Interviewer: The target is a bacterial acylphosphatase, and the binder is a nanobody. Where do they meet?

Target sequence: MSHQRLTMRISGKVQGVYYRASAAEKAEELGVTGYAKNLPDGRVEVIAEGPQTALASLQRWCNDGPPAADVDRVDATEGPATGEFTGFETR

Starting nanobody: QLQLVESGGGLVQAGGSMRLSCAASGSVSGYIMGWHRQAPGKQRELVAAIVGGAPDYDDSVKGRFTISRDNTKNTVYLQMNSLKVEDTAVYYCARNDTIKGDGEMYWGQGTQVTVSS

Modelled complex:
């Protein structure tokens, strides 16, 4: 199965609420690689690579986030994986 | 059941350093561990979190604070450098089981950090 790449930008009350740490834990559970990063404009950027079914599960989780988050919108795009990641990290 | 006990707080002059410890009665390995703080009249806020690789930090402490853990001792640390008066707060250790585990947040009782000018 070929790996895909999912690029997401998450808006809402998503910084300072464990979003990046929770995303990393979810990504490890799903076996996807990539990163979660706080953007200067208050959004969180998640870049993930893995099987399409795992990425779909991660995207669904990102719509809710951890309990303290209040997600307004998830902007997502898909593309081919680059294979550049070895794990999932927070930035 | 799970107990978290913070220690290492106290009085420190601005510009100084302090290391907080959090001893857990259970495992910290593989769990999201965090330090929060609550200044008088303010809401409790997340300061730092660690679950695996690179830790997360609130922007106000980035470059000054370092979270780490010793999985064999079930202990989490917060090294605080270049302390400022605005860092004055009660600091709480937490284990966040809301993703992995039973869906709960576990809190310590807190340790006071006071930074004097």
């Amino acid at each position: 199965m070929s790996h895909q790449r999912l690029t997401m930008r998450i808006s809402g009350k998503v910084q300072g609420v464990y979003y990046r740490a929770s995303a990393a834990e979810k990504a490890e559970e799903l076996g996807v690689t990539g990163y979660a990063k706080n953007l200067p404009d208050g959004r969180v950027e998640v870049i993930a690579e893995g099987p399409q079914t795992a990425l779909a599960s991660l995207q669904r989780w990102c719509n809710d986030g951890p309990p303290a988050a209040d997600v307004d919108r998830v902007d997502a795009t898909e593309g081919p994986a680059t294979g550049e990641f070895t794990g999932f990290e927070t930035r | 059941q799970l107990q978290l006990v913070e220690s290492g707080g106290g009085l420190v002059q601005a510009g100084g350093s302090m290391r907080l410890s959090c001893a857990a009665s259970g495992s910290v390995s593989g769990y999201i561990m965090g330090w929060h703080r609550q200044a008088p009249g303010k809401q409790r806020e997340l300061v730092a979190a660690i679950v695996g690789g690179a830790p997360d930090y609130d922007d106000s402490v980035k470059g000054r604070f370092t979270i780490s853990r010793d999985n064999t001792k079930n202990t989490v640390y917060l090294q605080m450098n270049s302390l400022k008066v605005e860092d004055t707060a009660v600091y709480y250790c937490a284990r966040n089981d809301t993703i992995k585990g039973d869906g709960e947040m576990y809190w310590g009782q807190g340790t006071q950090v006071t930074v004097s000018s």

Designer: The site includes the target's Tyr18 loop, the helix carrying Arg20 and Glu25, a loop around Pro67, and Thr90 on a strand. Numbering runs sequentially along each chain, not by an antibody scheme. Every structure and outcome here is computed, and none is measured.

Interviewer: What does the binder replacement Ala49→Met do in CDR2?

Designer: It is predicted to impair binding. Ala49 rests against the target's Tyr18, and with methionine no reliable pose emerges. The longer side chain may not fit beside that ring.

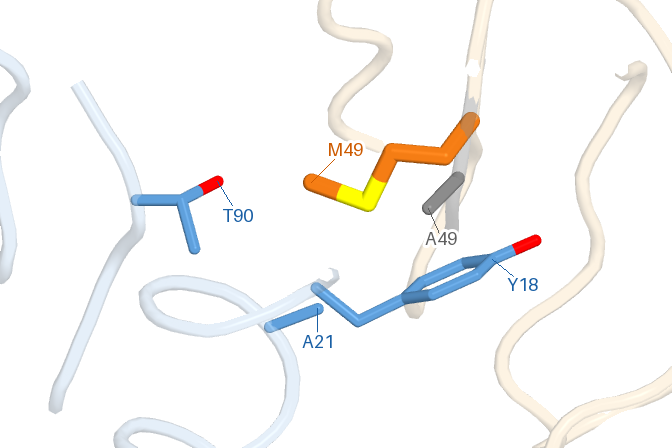
Ala49→Met with target Tyr18, Ala21 and Thr90, showing the old side chain in gray, the new one in orange and target residues in blue. In every panel, a dashed line is a polar contact in that particular model; some don't hold up in repeat predictions, and the text doesn't count them.

Interviewer: And Met105→Phe, in CDR3?

Designer: The modelled interaction gets weaker. Met105 also lies against the target's Tyr18. The variant's placement is uncertain, but a rigid ring may follow the tyrosine's surface less well than flexible methionine does.

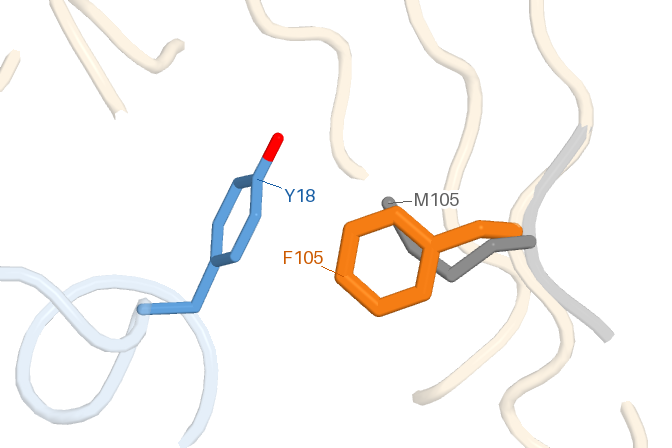
Met105→Phe laid onto the earlier design's pose, with target Tyr18.

Interviewer: What about Gly34→Asp in CDR1 with Ile99→Val in CDR3?

Designer: That design is less likely to bind, by the model. Gly34 grazes the target's Tyr18, while Ile99 contacts its Ser22, Glu25 and Trp61. A charge near the ring or a shorter side chain at 99 could be responsible, and there is no dependable pose to consult.

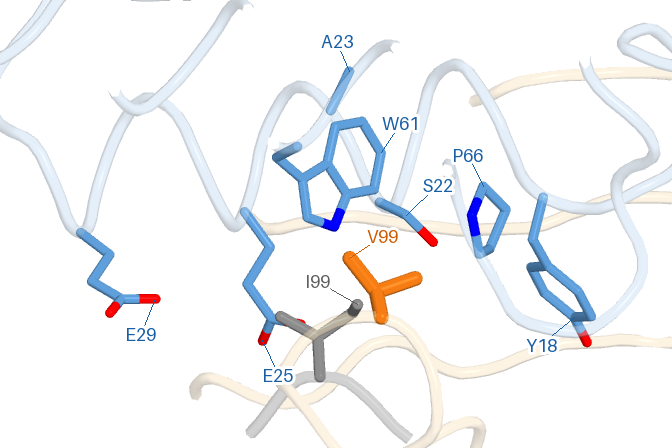
Ile99→Val laid onto the earlier design's pose, with target residues including Ser22, Glu25 and Trp61.

Interviewer: How does Asn96→Asp fare in CDR3?

Designer: It is expected to hurt badly. Asn96 only brushes the target's Tyr18, and the variant cannot be placed with confidence. Aspartate is nearly the same size, so the cost may come from adding a charge or losing a hydrogen-bond donor.

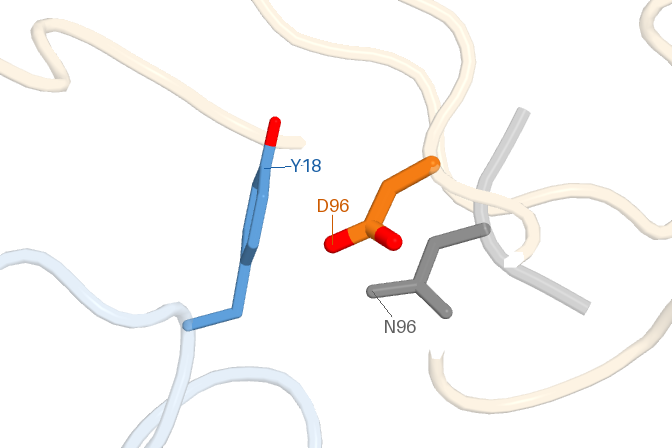
Asn96→Asp with target Tyr18.

Interviewer: Suppose Ile32→Val in CDR1 is paired with Asp56→Trp in CDR2.

Designer: The predicted effect is strongly negative. Ile32 sits against the target's Tyr18, Ala21 and Glu25. Asp56 forms a salt bridge with its Arg20 and a hydrogen bond to its Ala21 backbone. Tryptophan cannot keep that bridge, but with both replacements present and no trustworthy pose, neither takes the blame alone.

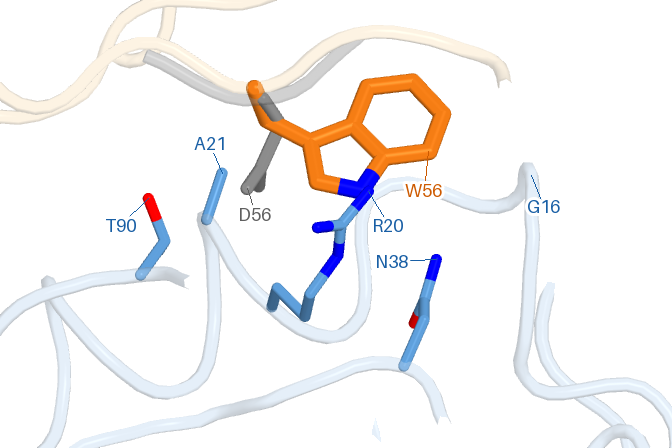
Asp56→Trp laid onto the earlier design's pose, with target residues including Arg20, Ala21 and Thr90.

Interviewer: And Ile32→Leu by itself?

Designer: It is predicted to impair binding. Leucine is as large and oily as isoleucine but branches farther from the backbone. Its contacts are unresolved, though the result suggests that shape matters against the target's Tyr18 and the adjoining helix.

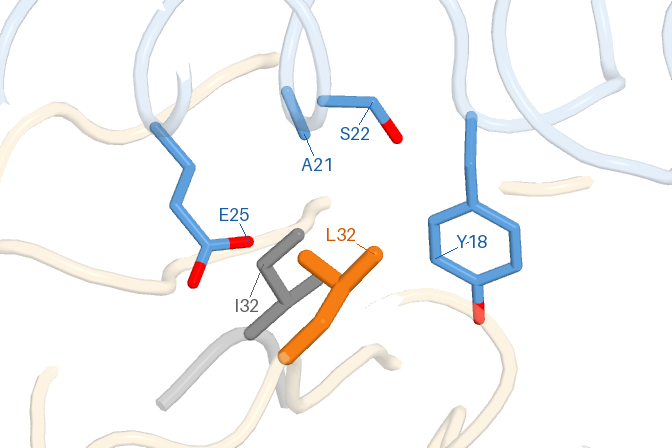
Ile32→Leu with target Tyr18, Ala21, Ser22 and Glu25.

Interviewer: What happens with Asn96→His?

Designer: The modelled interaction weakens, and no clear pose remains. Histidine may crowd the spot where asparagine skims the target's Tyr18. Since aspartate also loses, a small neutral amide seems to suit this position.

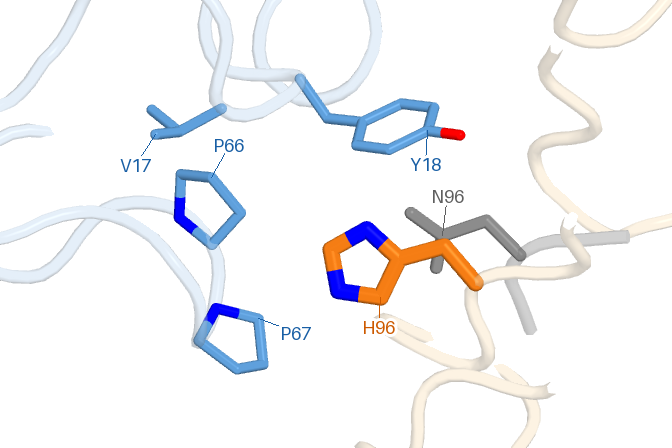
Asn96→His with target Val17, Tyr18, Pro66 and Pro67.

Interviewer: How about Tyr31→Leu and Gly34→Pro, both in CDR1?

Designer: By the model, that design is far less likely to bind. Tyr31 has no consistent target contact, and Gly34 hardly reaches the target's Tyr18, so the old contacts explain little and the new ones are unknown. Proline might distort the backbone, but its effect is not isolated.

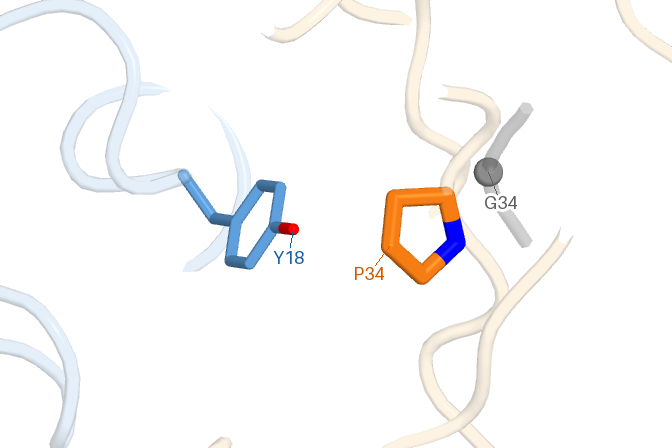
Gly34→Pro with target Tyr18.

Interviewer: And Ile32→Val with Lys100→Thr in CDR3?

Designer: The pair is expected to hurt, so the starting design remains the current lead. Both original residues touch the target's Glu25. The variant has no settled pose, but shortening both side chains and removing a positive charge could loosen that contact.

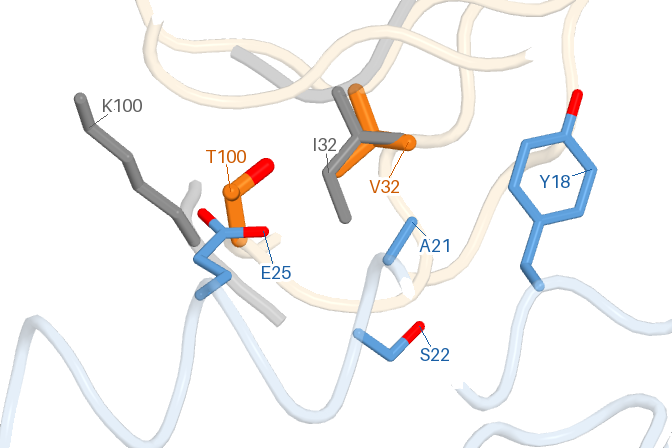
Ile32→Val and Lys100→Thr with target Tyr18, Ala21, Ser22 and Glu25.

Interviewer: What does Ile99→His do?

Designer: The modelled interaction gets much stronger, and this design becomes the current lead. Isoleucine lies against the target's Ser22, Glu25 and Trp61, whereas histidine just grazes its Pro67, and the pose shifts. The binder's Leu46, Val51 and Ala54 gain contacts with the target's Gly16, Ser22 and Ala24, respectively. Meanwhile, binder Ile32 leaves target Ala21 and Glu25, and binder Thr98 eases off target Pro67. The benefit probably comes from this reseating, since histidine itself touches so little.

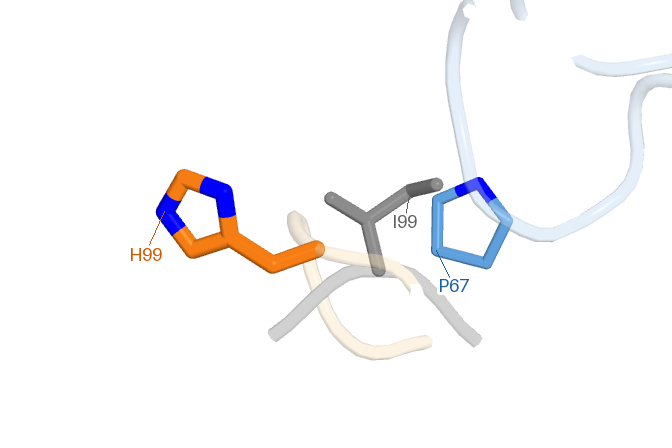
Ile99→His with target Pro67, the old binder laid onto the new pose.

Interviewer: With His99 carried forward, what about Asp102→Gly in CDR3?

Designer: Its predicted effect is strongly negative. Neither residue holds a steady contact with the target, yet binder Ala54 loses its contact with target Glu25, and binder Lys100 loses a hydrogen bond to the target's Pro66 backbone. Glycine may loosen the loop in this design.

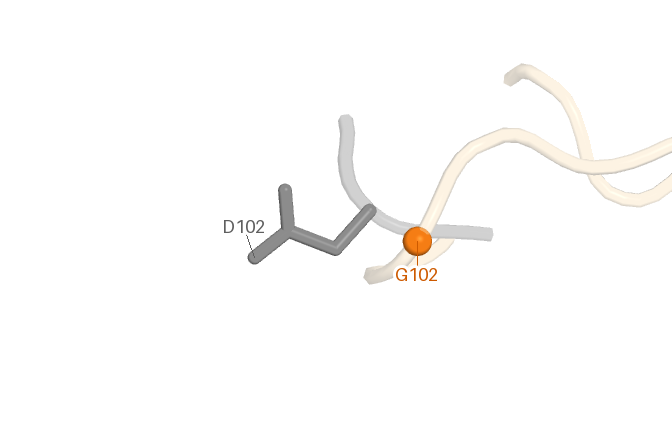
Asp102→Gly, the old binder laid onto the new pose, with no target residue close enough to draw.

Interviewer: And Lys100→Glu?

Designer: It is predicted to impair binding severely. In the current lead, Lys100 lies along the target's Asp64, Pro66 and Pro67 and hydrogen-bonds to the backbone of its Pro66, Pro67 and Ala69. Glutamate yields no reliable pose. It cannot donate those bonds, and Asp64 may repel it.

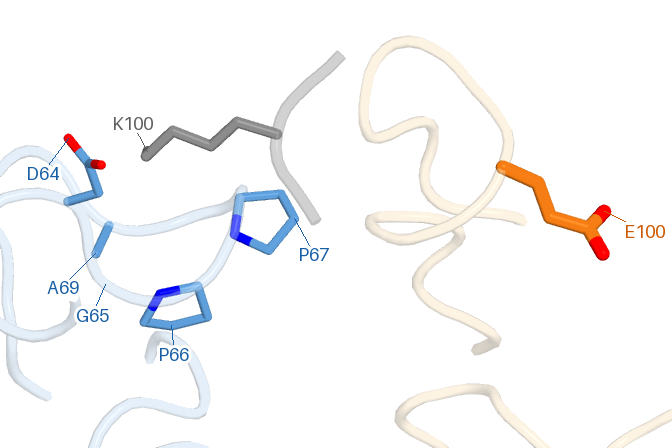
Lys100→Glu laid onto the earlier design's pose, with target Asp64, Gly65, Pro66, Pro67 and Ala69.

Interviewer: How does Lys100→Ser compare with the current lead?

Designer: The modelled interaction is again much weaker, with the placement uncertain. Serine is neutral, so repulsion cannot explain both results. Lysine's long reach and charged amino group are probably what suit the backbone oxygens of that target loop.

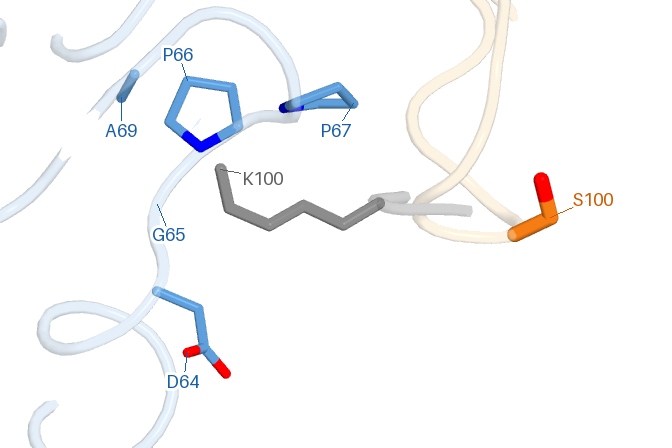
Lys100→Ser laid onto the earlier design's pose, with target Asp64, Gly65, Pro66, Pro67 and Ala69.

Interviewer: What about Asp56→Trp together with Asn96→Tyr?

Designer: That is expected to hurt greatly. Here Asp56 makes a salt bridge to the target's Arg20 and a hydrogen bond to its Thr90, while Asn96 lightly touches its Tyr18, Pro67 and Ala68. No convincing pose appears, and either bulky ring could be at fault. Both designs containing Trp56 fare poorly, but neither tests it alone.

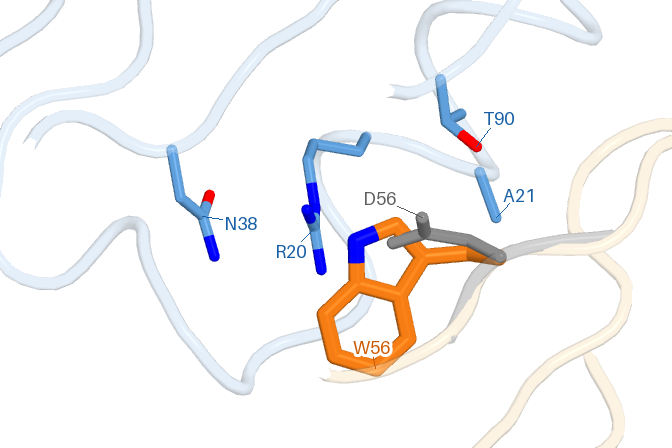
Asp56→Trp laid onto the earlier design's pose, with target Arg20, Ala21, Asn38 and Thr90.

Interviewer: And Pro55→Thr, in CDR2?

Designer: This design is more likely to bind, by the model, and becomes the current lead. Pro55 scarcely meets the target's Thr90, whereas Thr55 makes a backbone hydrogen bond to it. Replacing proline frees a backbone NH and relaxes the local geometry, which may matter more than threonine's side chain.

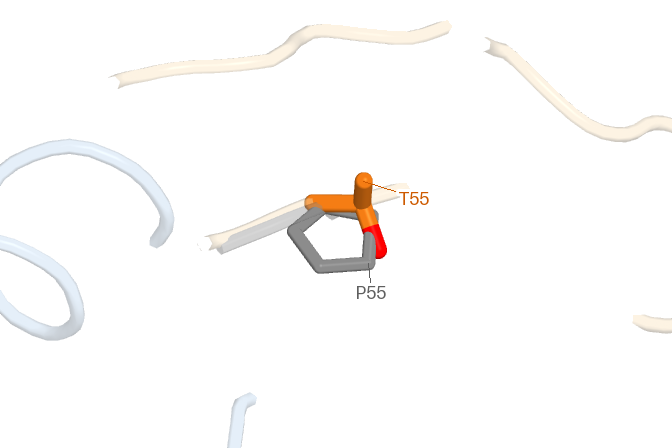
Pro55→Thr, with no target residue close enough to draw.

Interviewer: What does Asp102→Gly do with both Thr55 and His99 present?

Designer: Predicted binding is essentially unchanged, so the current lead keeps Asp102. Again, neither residue has a lasting target contact. The earlier penalty seems to depend on the surrounding design, and the contacts do not show why.

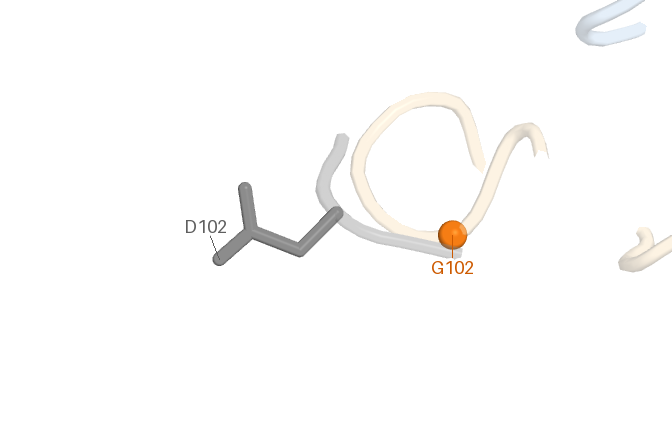
Asp102→Gly, with no target residue near enough to be shown.

Interviewer: How about Asp97→Gly with Thr98→Arg, in CDR3?

Designer: The pair is predicted to improve binding, and both are kept. Thr98 only skims the target's Pro67, but Arg98 forms salt bridges with its Glu25 and Glu29, neighbors on one face of the helix. Position 97 brushes Pro67 before and after, and binder Lys100 gains packing against target Pro66. The salt bridges are a plausible cause, though glycine may contribute by removing a negative charge or letting the loop turn.

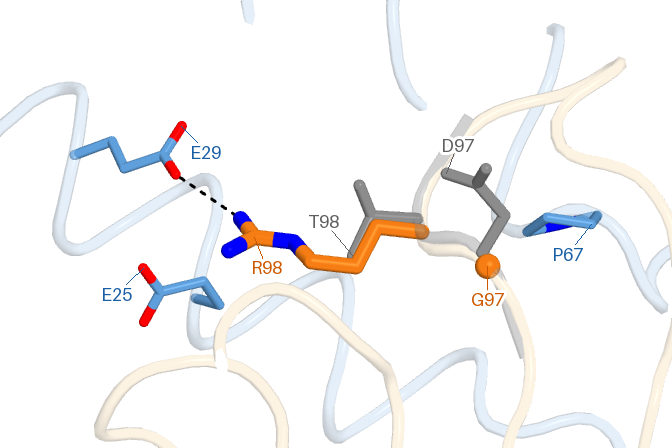
Thr98→Arg and Asp97→Gly with target Glu25, Glu29 and Pro67.

Interviewer: Which design ranks highest overall?

Designer: The one combining Pro55→Thr, Asp97→Gly, Thr98→Arg and Ile99→His. Its modelled interaction is much stronger than the starting design's, and its interface is predicted with confidence.

Final nanobody: QLQLVESGGGLVQAGGSMRLSCAASGSVSGYIMGWHRQAPGKQRELVAAIVGGATDYDDSVKGRFTISRDNTKNTVYLQMNSLKVEDTAVYYCARNGRHKGDGEMYWGQGTQVTVSS

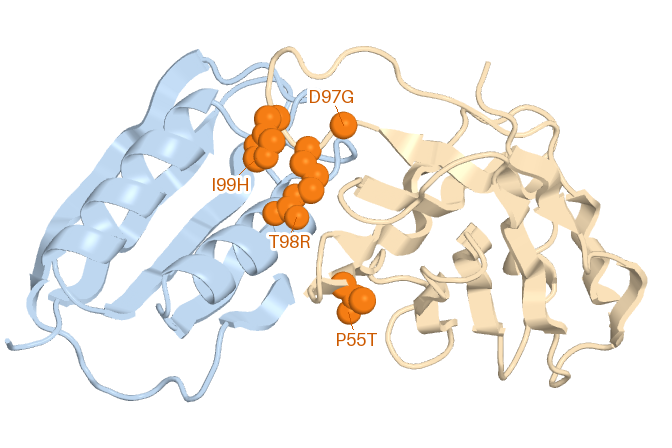
The whole final complex, with the target in pale blue, the binder in pale orange and the side chains that differ from the start as orange spheres.

Interviewer: So what does this target want from a binder?

Designer: The predictions favor a close fit around the target's Tyr18, supplied by the binder's Ile32, Leu46, Ala49 and Met105, with a hydrogen bond from framework His36. Among the residues compared, they prefer isoleucine's branching at 32, a small side chain at 49, a flexible one at 105 and a neutral amide nearby at 96.

Around that core, they favor well-placed charges. Binder Asp56 pairs with target Arg20, binder Lys100 reaches the backbone of the target's Pro66 to Ala69 loop, and binder Arg98, alongside Gly97, meets target Glu25 and Glu29. They also favor histidine over isoleucine at 99, and a backbone at 55 that can hydrogen-bond to target Thr90.

They argue against extra bulk or negative charge beside the target's Tyr18, and against a short or acidic side chain at binder position 100. Tryptophan at 56 and replacements of Gly34 look unfavorable too, although that evidence comes only from paired changes.